Engineer: The target is a SET domain-containing protein from the Terrabacteria group, possibly just one domain of it: MRIIYIKDTGKYGRGIYAACDIKKGEFIEEAPLIVIPKDEWKQMRKSILSNYVFQWGEHKAIALGYGSLYNHSYTPNARYHTNVDNCTILFYAFSDIKTGDEITVNYNGDPYDNSPLWFDVID

The starting antibody Fv, numbered sequentially along each chain, is: VH: EVKLEESGGGLVQPGGSMKLSCVASGFDFGKAEYNWVRQSPEKGLEWVAEIMSKNDKPVTYYAESVKGRFTISSDKSKRSVYLQMNNLRAEDTGIYFCSLERGPLPYWGQGTLVTVSS VL: QAVVTQESALTTSPGETVTLTCRSSTGDVYQLALLNWVQEKPDHLFTGLIGGISNRVPGVPARFSGSLIGDKAALTITGAQTDDEAIYFCALIYSSQMVFGGGTKLTVL

Backbone model:
């Protein structure tokens, strides 16, 4: 049984939601990546993909599974870590998440980083 | 430089109360997760409580052994984290450390001794 | 409930490479990603070394490194010094709680 599900948020299109209570520090998902080399990204950056990419060194990446569908928040309840060797992103609960809560991350990587992002934020 | 300075420890009788303080400096106070950790010969290092001060409401967590007796709190204007300890027991004796995580990075204070003895 | 297990003691010599390990009783390798290493010296002087498997705290010497080896987190000291004689603890998060290992006493002779 998956601990997360997709739901239409009304504001952001789709978002990822908790199907059960998730404790702080609990593992949510390991998402494999499609890495987009810097030179290839130049040709794609004006596409819808710009709303779904992660930074990956000097490159960009699309996360598979649900990985690219988490919405951004400057007050996230989840965080992610990169696994460069496996080319994956691992998602963890940053604080306790209740059943039915939307799961959000800060796309700056650091949950405390209030820097502007490269895409429009509805918060 | 990140610095944590604990204070408020001392001798207290069983059933008594005590409040510990931790002053944090060298970074944005609201951008860390703060913990109290205690050390004793019998139990080694034991996590006590955590406060996450970034959100509009602080989020707190407690070890089962201290729930209902201890309260962690913070005051951003004083760059301080507190541990209110009530109904103290002999097994609460130990050196109490303030620690934090800034991103993945752990930092520790120097500790303050709490002795619960008749 | 999680139990974090470390070697109780290790002995090494100056210049040698020594590896300390940390394992969770849950066997959940994903929990090791949040693992920290901290050093205790006399008198109860704690210094954070490594966070999130391999991220070195600024000012910590490069001879300290963190990694995963199978189902264990590892702290490796490459070229141990007599000043590295200390107790080393690991800590991870389980069920919203931080859990410490028992510590490894490293002796450098």
């Amino acid at each position: 049984m998956r601990i997360i599900y997709i739901k239409d948020t009304g504001k952001y299109g789709r978002g990822i939601y908790a199907a059960c209570d998730i404790k702080k520090g609990e593992f949510i998902e390991e998402a494999p990546l499609i890495v987009i080399p810097k030179d290839e990204w130049k040709q794609m950056r004006k596409s819808i993909l710009s709303n779904y990419v992660f930074q990956w060194g000097e490159h960009k990446a699309i996360a598979l599974g649900y990985g690219s569908l988490y919405n951004h928040s400057y007050t996230p309840n989840a965080r992610y870590h990169t696994n460069v060797d496996n080319c994956t992103i691992l998602f963890y609960a940053f604080s306790d998440i209740k059943t039915g809560d939307e799961i959000t991350v800060n796309y700056n990587g650091d949950p405390y980083d209030n820097s502007p992002l490269w895409f429009d934020v509805i918060d | 430089e990140v610095k944590l300075e604990e204070s408020g420890g001392g001798l207290v009788q069983p059933g008594g109360s005590m409040k510990l303080s931790c002053v944090a400096s060298g970074f944005d106070f609201g951008k860390a997760e703060y913990n109290w950790v205690r050390q004793s010969p019998e139990k080694g290092l034991e996590w006590v409580a955590e406060i996450m001060s970034k959100n509009d409401k602080p989020v707190t967590y407690y070890a089962e052994s201290v729930k209902g007796r201890f309260t962690i709190s913070s005051d951003k204007s004083k760059r301080s984290v507190y541990l209110q300890m009530n109904n103290l027991r002999a097994e609460d004796t130990g050196i109490y450390f303030c620690s934090l995580e800034r991103g993945p990075l752990p930092y520790w204070g120097q500790g303050t001794l709490v002795t619960v003895s008749s | 409930q999680a139990v974090v297990t470390q070697e109780s003691a290790l002995t090494t010599s100056p210049g040698e490479t020594v590896t300390l390990t940390c394992r969770s009783s849950t066997g959940d390798v994903y929990q090791l990603a949040l693992l920290n290493w901290v050093q205790e010296k006399p008198d109860h002087l704690f210094t954070g070394l490594i966070g999130g498997i391999s991220n070195r705290v600024p000012g910590v010497p490069a001879r300290f490194s963190g990694s995963l080896i199978g189902d264990k987190a590892a702290l490796t000291i490459t070229g141990a010094q007599t000043d590295d004689e200390a107790i080393y603890f690991c800590a991870l998060i389980y069920s919203s709680q931080m859990v410490f290992g028992g510590g490894t006493k490293l002796t450098v002779l």

Analyst: All the structures and binding outcomes here come from computation, not measurement.

Engineer: The first mutant is heavy-chain E33N + G103N. Glu33, in CDR-H1, lies against the target's Phe94 and Tyr112 and hydrogen-bonds to the latter. Gly103, in CDR-H3, grazes target Arg79. Does the pair help or hurt?

Analyst: Neither, by prediction, so the starting design remains the running best. Asn33 keeps the hydrogen bond but loses the packing, while Asn103 hydrogen-bonds to target Arg79 and Asp110. Gains and losses may cancel.

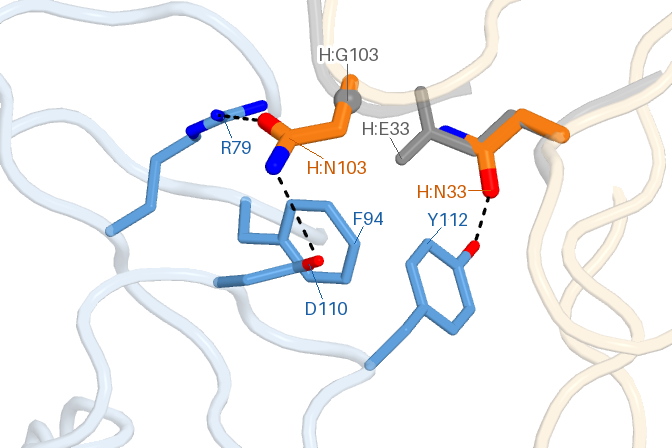
Heavy-chain E33N + G103N near target Arg79, Phe94, Asp110 and Tyr112, with old side chains gray, new ones orange and target residues blue. In every panel, a dashed line is a polar contact in that particular model; the discussion ignores those that don't recur across predictions.

Engineer: Take heavy-chain G103L + P104Y, where Pro104 has no lasting target contact. Is this mutant predicted to be the better binder?

Analyst: Yes, predicted better, and it becomes the running best. Leu103 rests against target Asp110, while Tyr104 lies against Arg79 and hydrogen-bonds to the Tyr80 backbone. Larger side chains probably let CDR-H3 reach unused surface, though either replacement could be responsible.

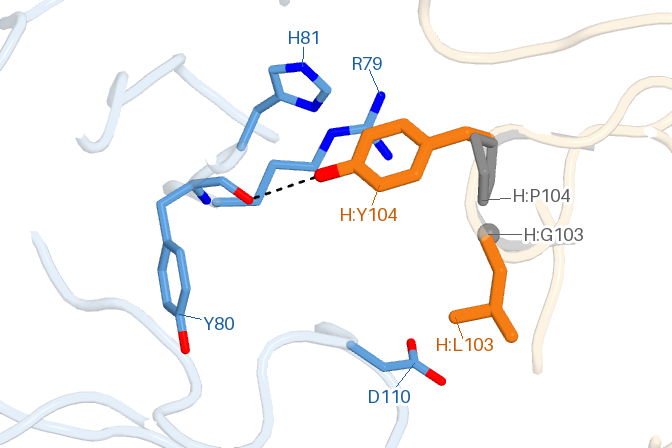
Heavy-chain G103L + P104Y with target Arg79, Tyr80, His81 and Asp110.

Engineer: Light-chain Ile93, in CDR-L3, only brushes the target's Lys24 and Gly25. What happens to binding with I93W?

Analyst: It likely goes up, and Trp93 joins the running best. The tryptophan settles against target Lys24. Lysine has a long hydrocarbon stem, which a broad ring can probably cover better than isoleucine can.

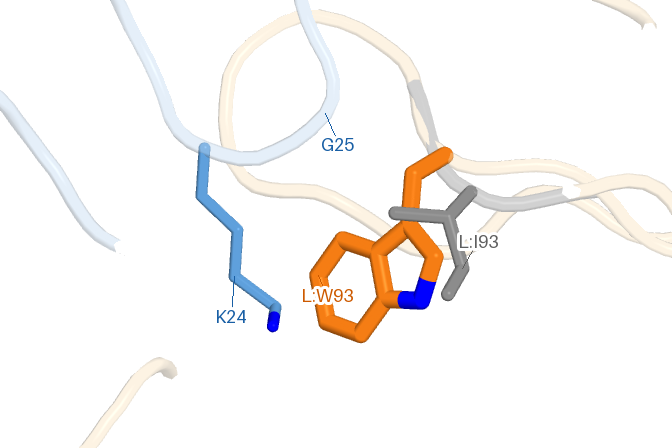
Light-chain I93W with target Lys24 and Gly25.

Engineer: In which direction does heavy-chain K31R + light-chain L35V push binding? Lys31, in CDR-H1, leans on target Tyr112, and Leu35, in CDR-L1, makes no consistent contact.

Analyst: Downward, in the prediction, so neither is kept. Arg31 still leans on Tyr112 and Val35 stays clear of the target, so the contacts don't explain the drop.

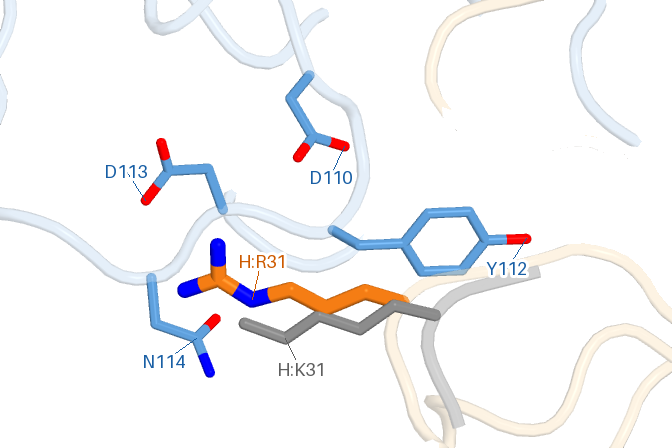
Heavy-chain K31R with target Asp110, Tyr112, Asp113 and Asn114.

Engineer: Heavy-chain Y104V replaces the tyrosine that meets target Arg79 and the Tyr80 backbone. Does it help or hurt?

Analyst: It is predicted to hurt, and Tyr104 stays. Valine makes no stable target contact, and heavy-chain Lys54 also loses its hydrogen bond to target Ser95. Proline was out of reach too, which suggests this position benefits from tyrosine's long ring and hydroxyl.

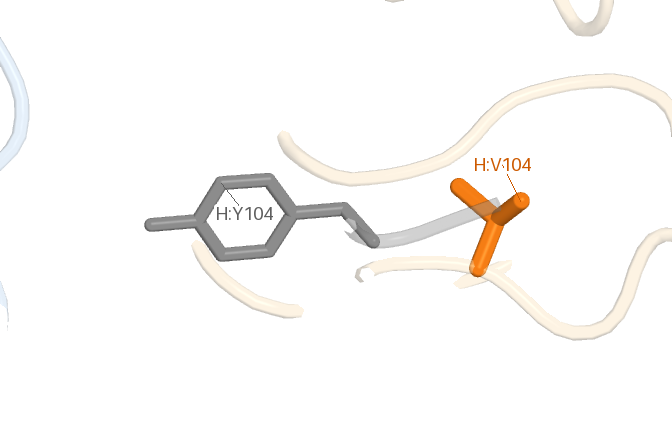
Heavy-chain Y104V, with the old binder laid onto the new pose and no target residue near enough to draw.

Engineer: In heavy-chain K31R + M52E, Lys31 again starts against target Tyr112, and Met52, in CDR-H2, against Phe94. Is this predicted to be the better binder?

Analyst: No, predicted far worse, and the running best stands. Arg31 keeps Tyr112 and adds a salt bridge to target Asp110. Glu52 forms one with Lys24 but leaves Phe94. The new charge pairs may not repay the lost hydrophobic contact, though this mutant cannot apportion the blame.

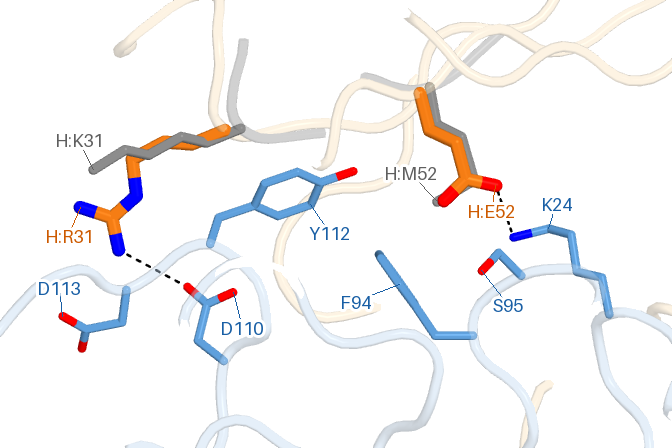
Heavy-chain K31R + M52E with target Lys24, Phe94, Asp110 and Tyr112.

Engineer: What happens to binding with heavy-chain M52E alone, replacing the methionine beside target Phe94?

Analyst: It likely goes down sharply, so Met52 stays. Glu52 gains a salt bridge to target Lys24 and a hydrogen bond to Ser95, yet this replacement is enough for a large predicted loss. Methionine probably suits the phenylalanine ring, whereas a carboxylate is costly to strip of water there.

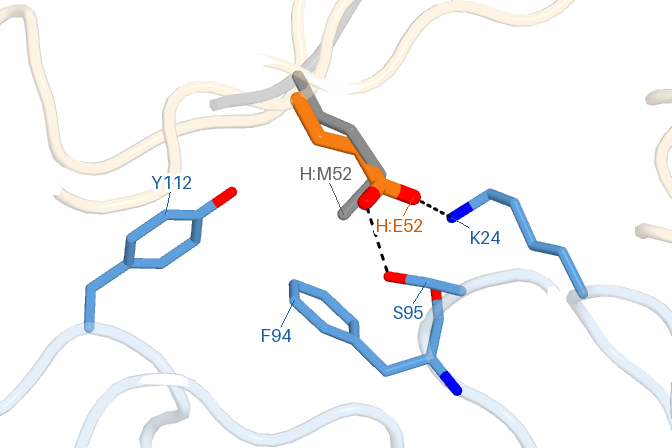
Heavy-chain M52E with target Lys24, Phe94, Ser95 and Tyr112.

Engineer: In which direction does heavy-chain M52E + light-chain I53A push binding? Met52 contacts target Phe94, and Ile53, in CDR-L2, skims His81.

Analyst: Downward, as modelled, and both are dropped. Glu52 again trades Phe94 for Lys24, and Ala53 has no regular target contact. The predicted loss is milder than with M52E alone, for no clear reason in the contacts.

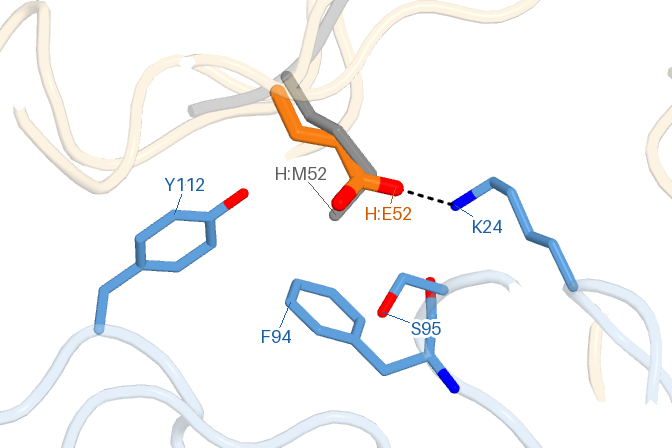
Heavy-chain M52E with target Lys24, Phe94, Ser95 and Tyr112.

Engineer: Does heavy-chain S53H + light-chain Y94H help or hurt? Ser53, in CDR-H2, grazes target Tyr112, and Tyr94, in CDR-L3, has no persistent contact.

Analyst: It is predicted to help, and both enter the running best. His53 still only grazes Tyr112 and His94 stays off the target, although heavy-chain Met52 now also meets target Ser95. The effect could be indirect, through loop shape, and neither histidine can be singled out.

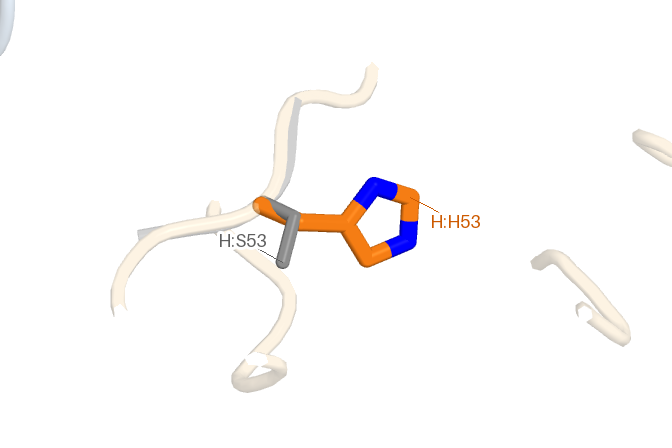
Heavy-chain S53H, with no target residue near enough to draw.

Engineer: On this background, is heavy-chain K31R + M52E predicted to be the better binder? Lys31 touches target Tyr112, and Met52 touches Phe94 and Ser95.

Analyst: No, predicted far worse, so nothing changes. Arg31 stays on Tyr112, while Glu52 gives up both of methionine's contacts for the Lys24 salt bridge. That again suggests a charge pair is a poor substitute for this packing.

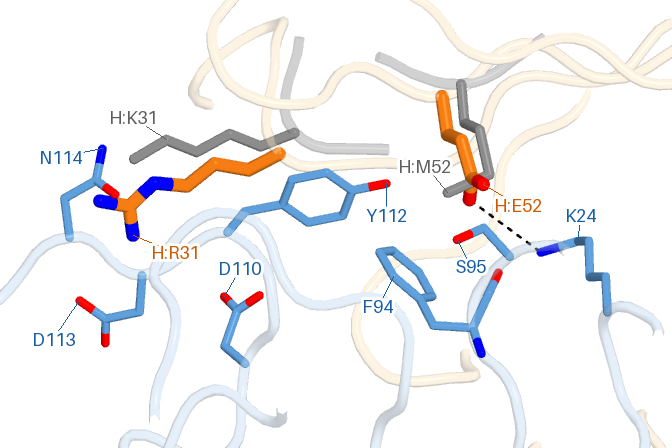
Heavy-chain K31R + M52E with target Lys24, Phe94, Ser95 and Tyr112.

Engineer: Consider heavy-chain E33W + L103R. Glu33 now has a salt bridge to target Arg79, besides its Phe94 contact and its packing and hydrogen bond with Tyr112. Leu103 rests on Asp110. What happens to binding?

Analyst: It likely falls a long way, and both are rejected. Trp33 lies against target Arg79 and Phe94 but loses the salt bridge and Tyr112. Arg103 scarcely reaches Asp110 despite their opposite charges. Heavy-chain Glu101 pairs with Arg79 instead, apparently without compensating. Losing Tyr112 may matter, since Asn33 kept that hydrogen bond in a mutant predicted comparable, but neither replacement is isolated.

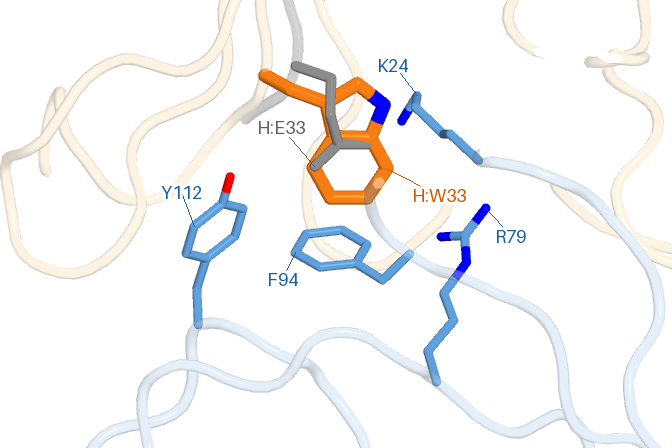
Heavy-chain E33W with target Lys24, Arg79, Phe94 and Tyr112.

Engineer: Heavy-chain Glu50, in CDR-H2, forms a salt bridge with target Lys24. In which direction does E50H push binding?

Analyst: Downward, by prediction, so Glu50 stays. His50 touches Lys24 without the charge pairing. Heavy-chain Glu33 picks up that salt bridge and loses target Tyr112. Glu50 probably satisfies the lysine and leaves Glu33 free for its other partners.

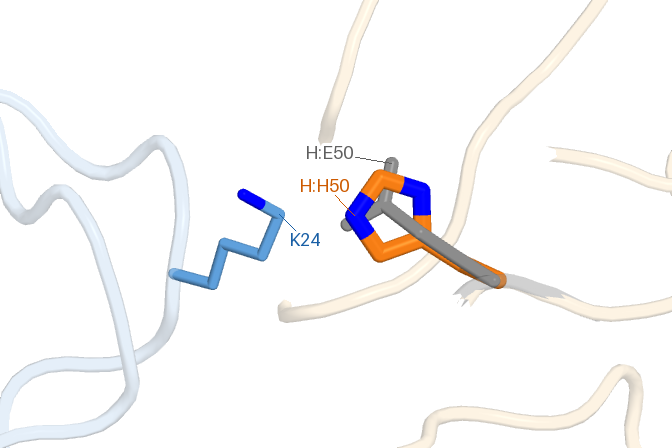
Heavy-chain E50H with target Lys24.

Engineer: Does light-chain S95R + M98K, both in CDR-L3, help or hurt? Ser95 brushes target Lys23 and Lys24, and Met98 has no sustained contact.

Analyst: It helps in the prediction and becomes the running best. Arg95 lies along target Lys23 and Glu26, forming a salt bridge with the glutamate, while Lys98 stays off the target. The arginine's reach and charge are the plausible explanation, but Lys98 could contribute indirectly.

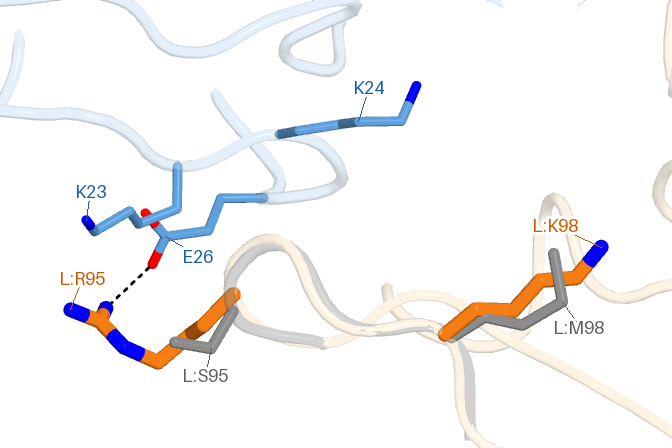
Light-chain S95R + M98K with target Lys23, Lys24 and Glu26.

Engineer: Light-chain R95K + S96E replaces that arginine at target Lys23 and Glu26, and its neighbor. Ser96 touches Lys23 and hydrogen-bonds to Asp96 and the Lys24 backbone, all on the target. Is this predicted to be the better binder?

Analyst: No, predicted far worse, and the running best holds. Lys95 hardly reaches Glu26. Glu96 gains a salt bridge to Lys23, but loses serine's hydrogen bonds and brings its negative charge close to target Asp96. Repulsion and lost bonds probably both count, though the two replacements can't be separated.

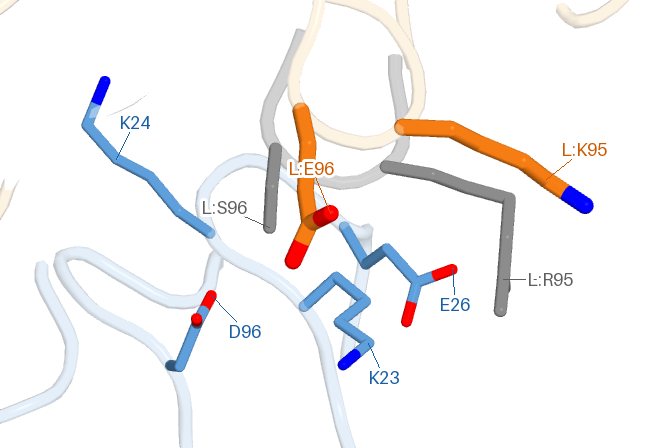
Light-chain R95K + S96E with target Lys23, Lys24, Glu26 and Asp96.

Engineer: Which design is best overall?

Analyst: The one carrying heavy-chain S53H + G103L + P104Y and light-chain I93W + Y94H + S95R + M98K. It is predicted to bind far better than the start, with a confidently modelled interface. Its sequence is: VH: EVKLEESGGGLVQPGGSMKLSCVASGFDFGKAEYNWVRQSPEKGLEWVAEIMHKNDKPVTYYAESVKGRFTISSDKSKRSVYLQMNNLRAEDTGIYFCSLERLYLPYWGQGTLVTVSS VL: QAVVTQESALTTSPGETVTLTCRSSTGDVYQLALLNWVQEKPDHLFTGLIGGISNRVPGVPARFSGSLIGDKAALTITGAQTDDEAIYFCALWHRSQKVFGGGTKLTVL

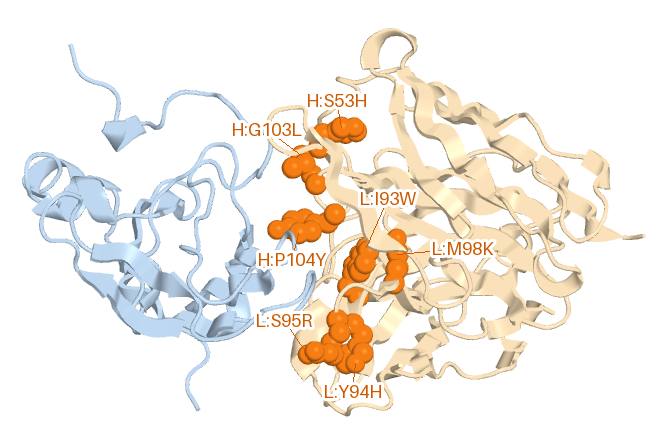
The whole final complex, with the target pale blue, the binder pale orange and side chains that differ from the start as orange spheres.

Engineer: What does this target want from a binder?

Analyst: Around target Lys24, the predictions favor an acid at heavy-chain 50 and a broad aromatic at light-chain 93. With less certainty, they favor arginine at light-chain 95 for target Glu26, and a small, neutral hydrogen-bonding residue at light-chain 96.

On the heavy chain, they favor hydrophobic Met52 against target Phe94 and Tyr104 reaching Arg79 and Tyr80. A polar residue at 33 that hydrogen-bonds to target Tyr112 also seems useful. Light-chain Tyr30, against target Phe27, Glu30 and Leu90, and heavy-chain Tyr61, against Lys24 and Asp96, help carry the modelled interface but are never varied.

The predictions argue against glutamate at heavy-chain 52, valine at heavy-chain 104 and, more tentatively, an acid beside target Asp96. A new salt bridge looks like a poor trade here when it displaces good packing or backbone hydrogen bonds.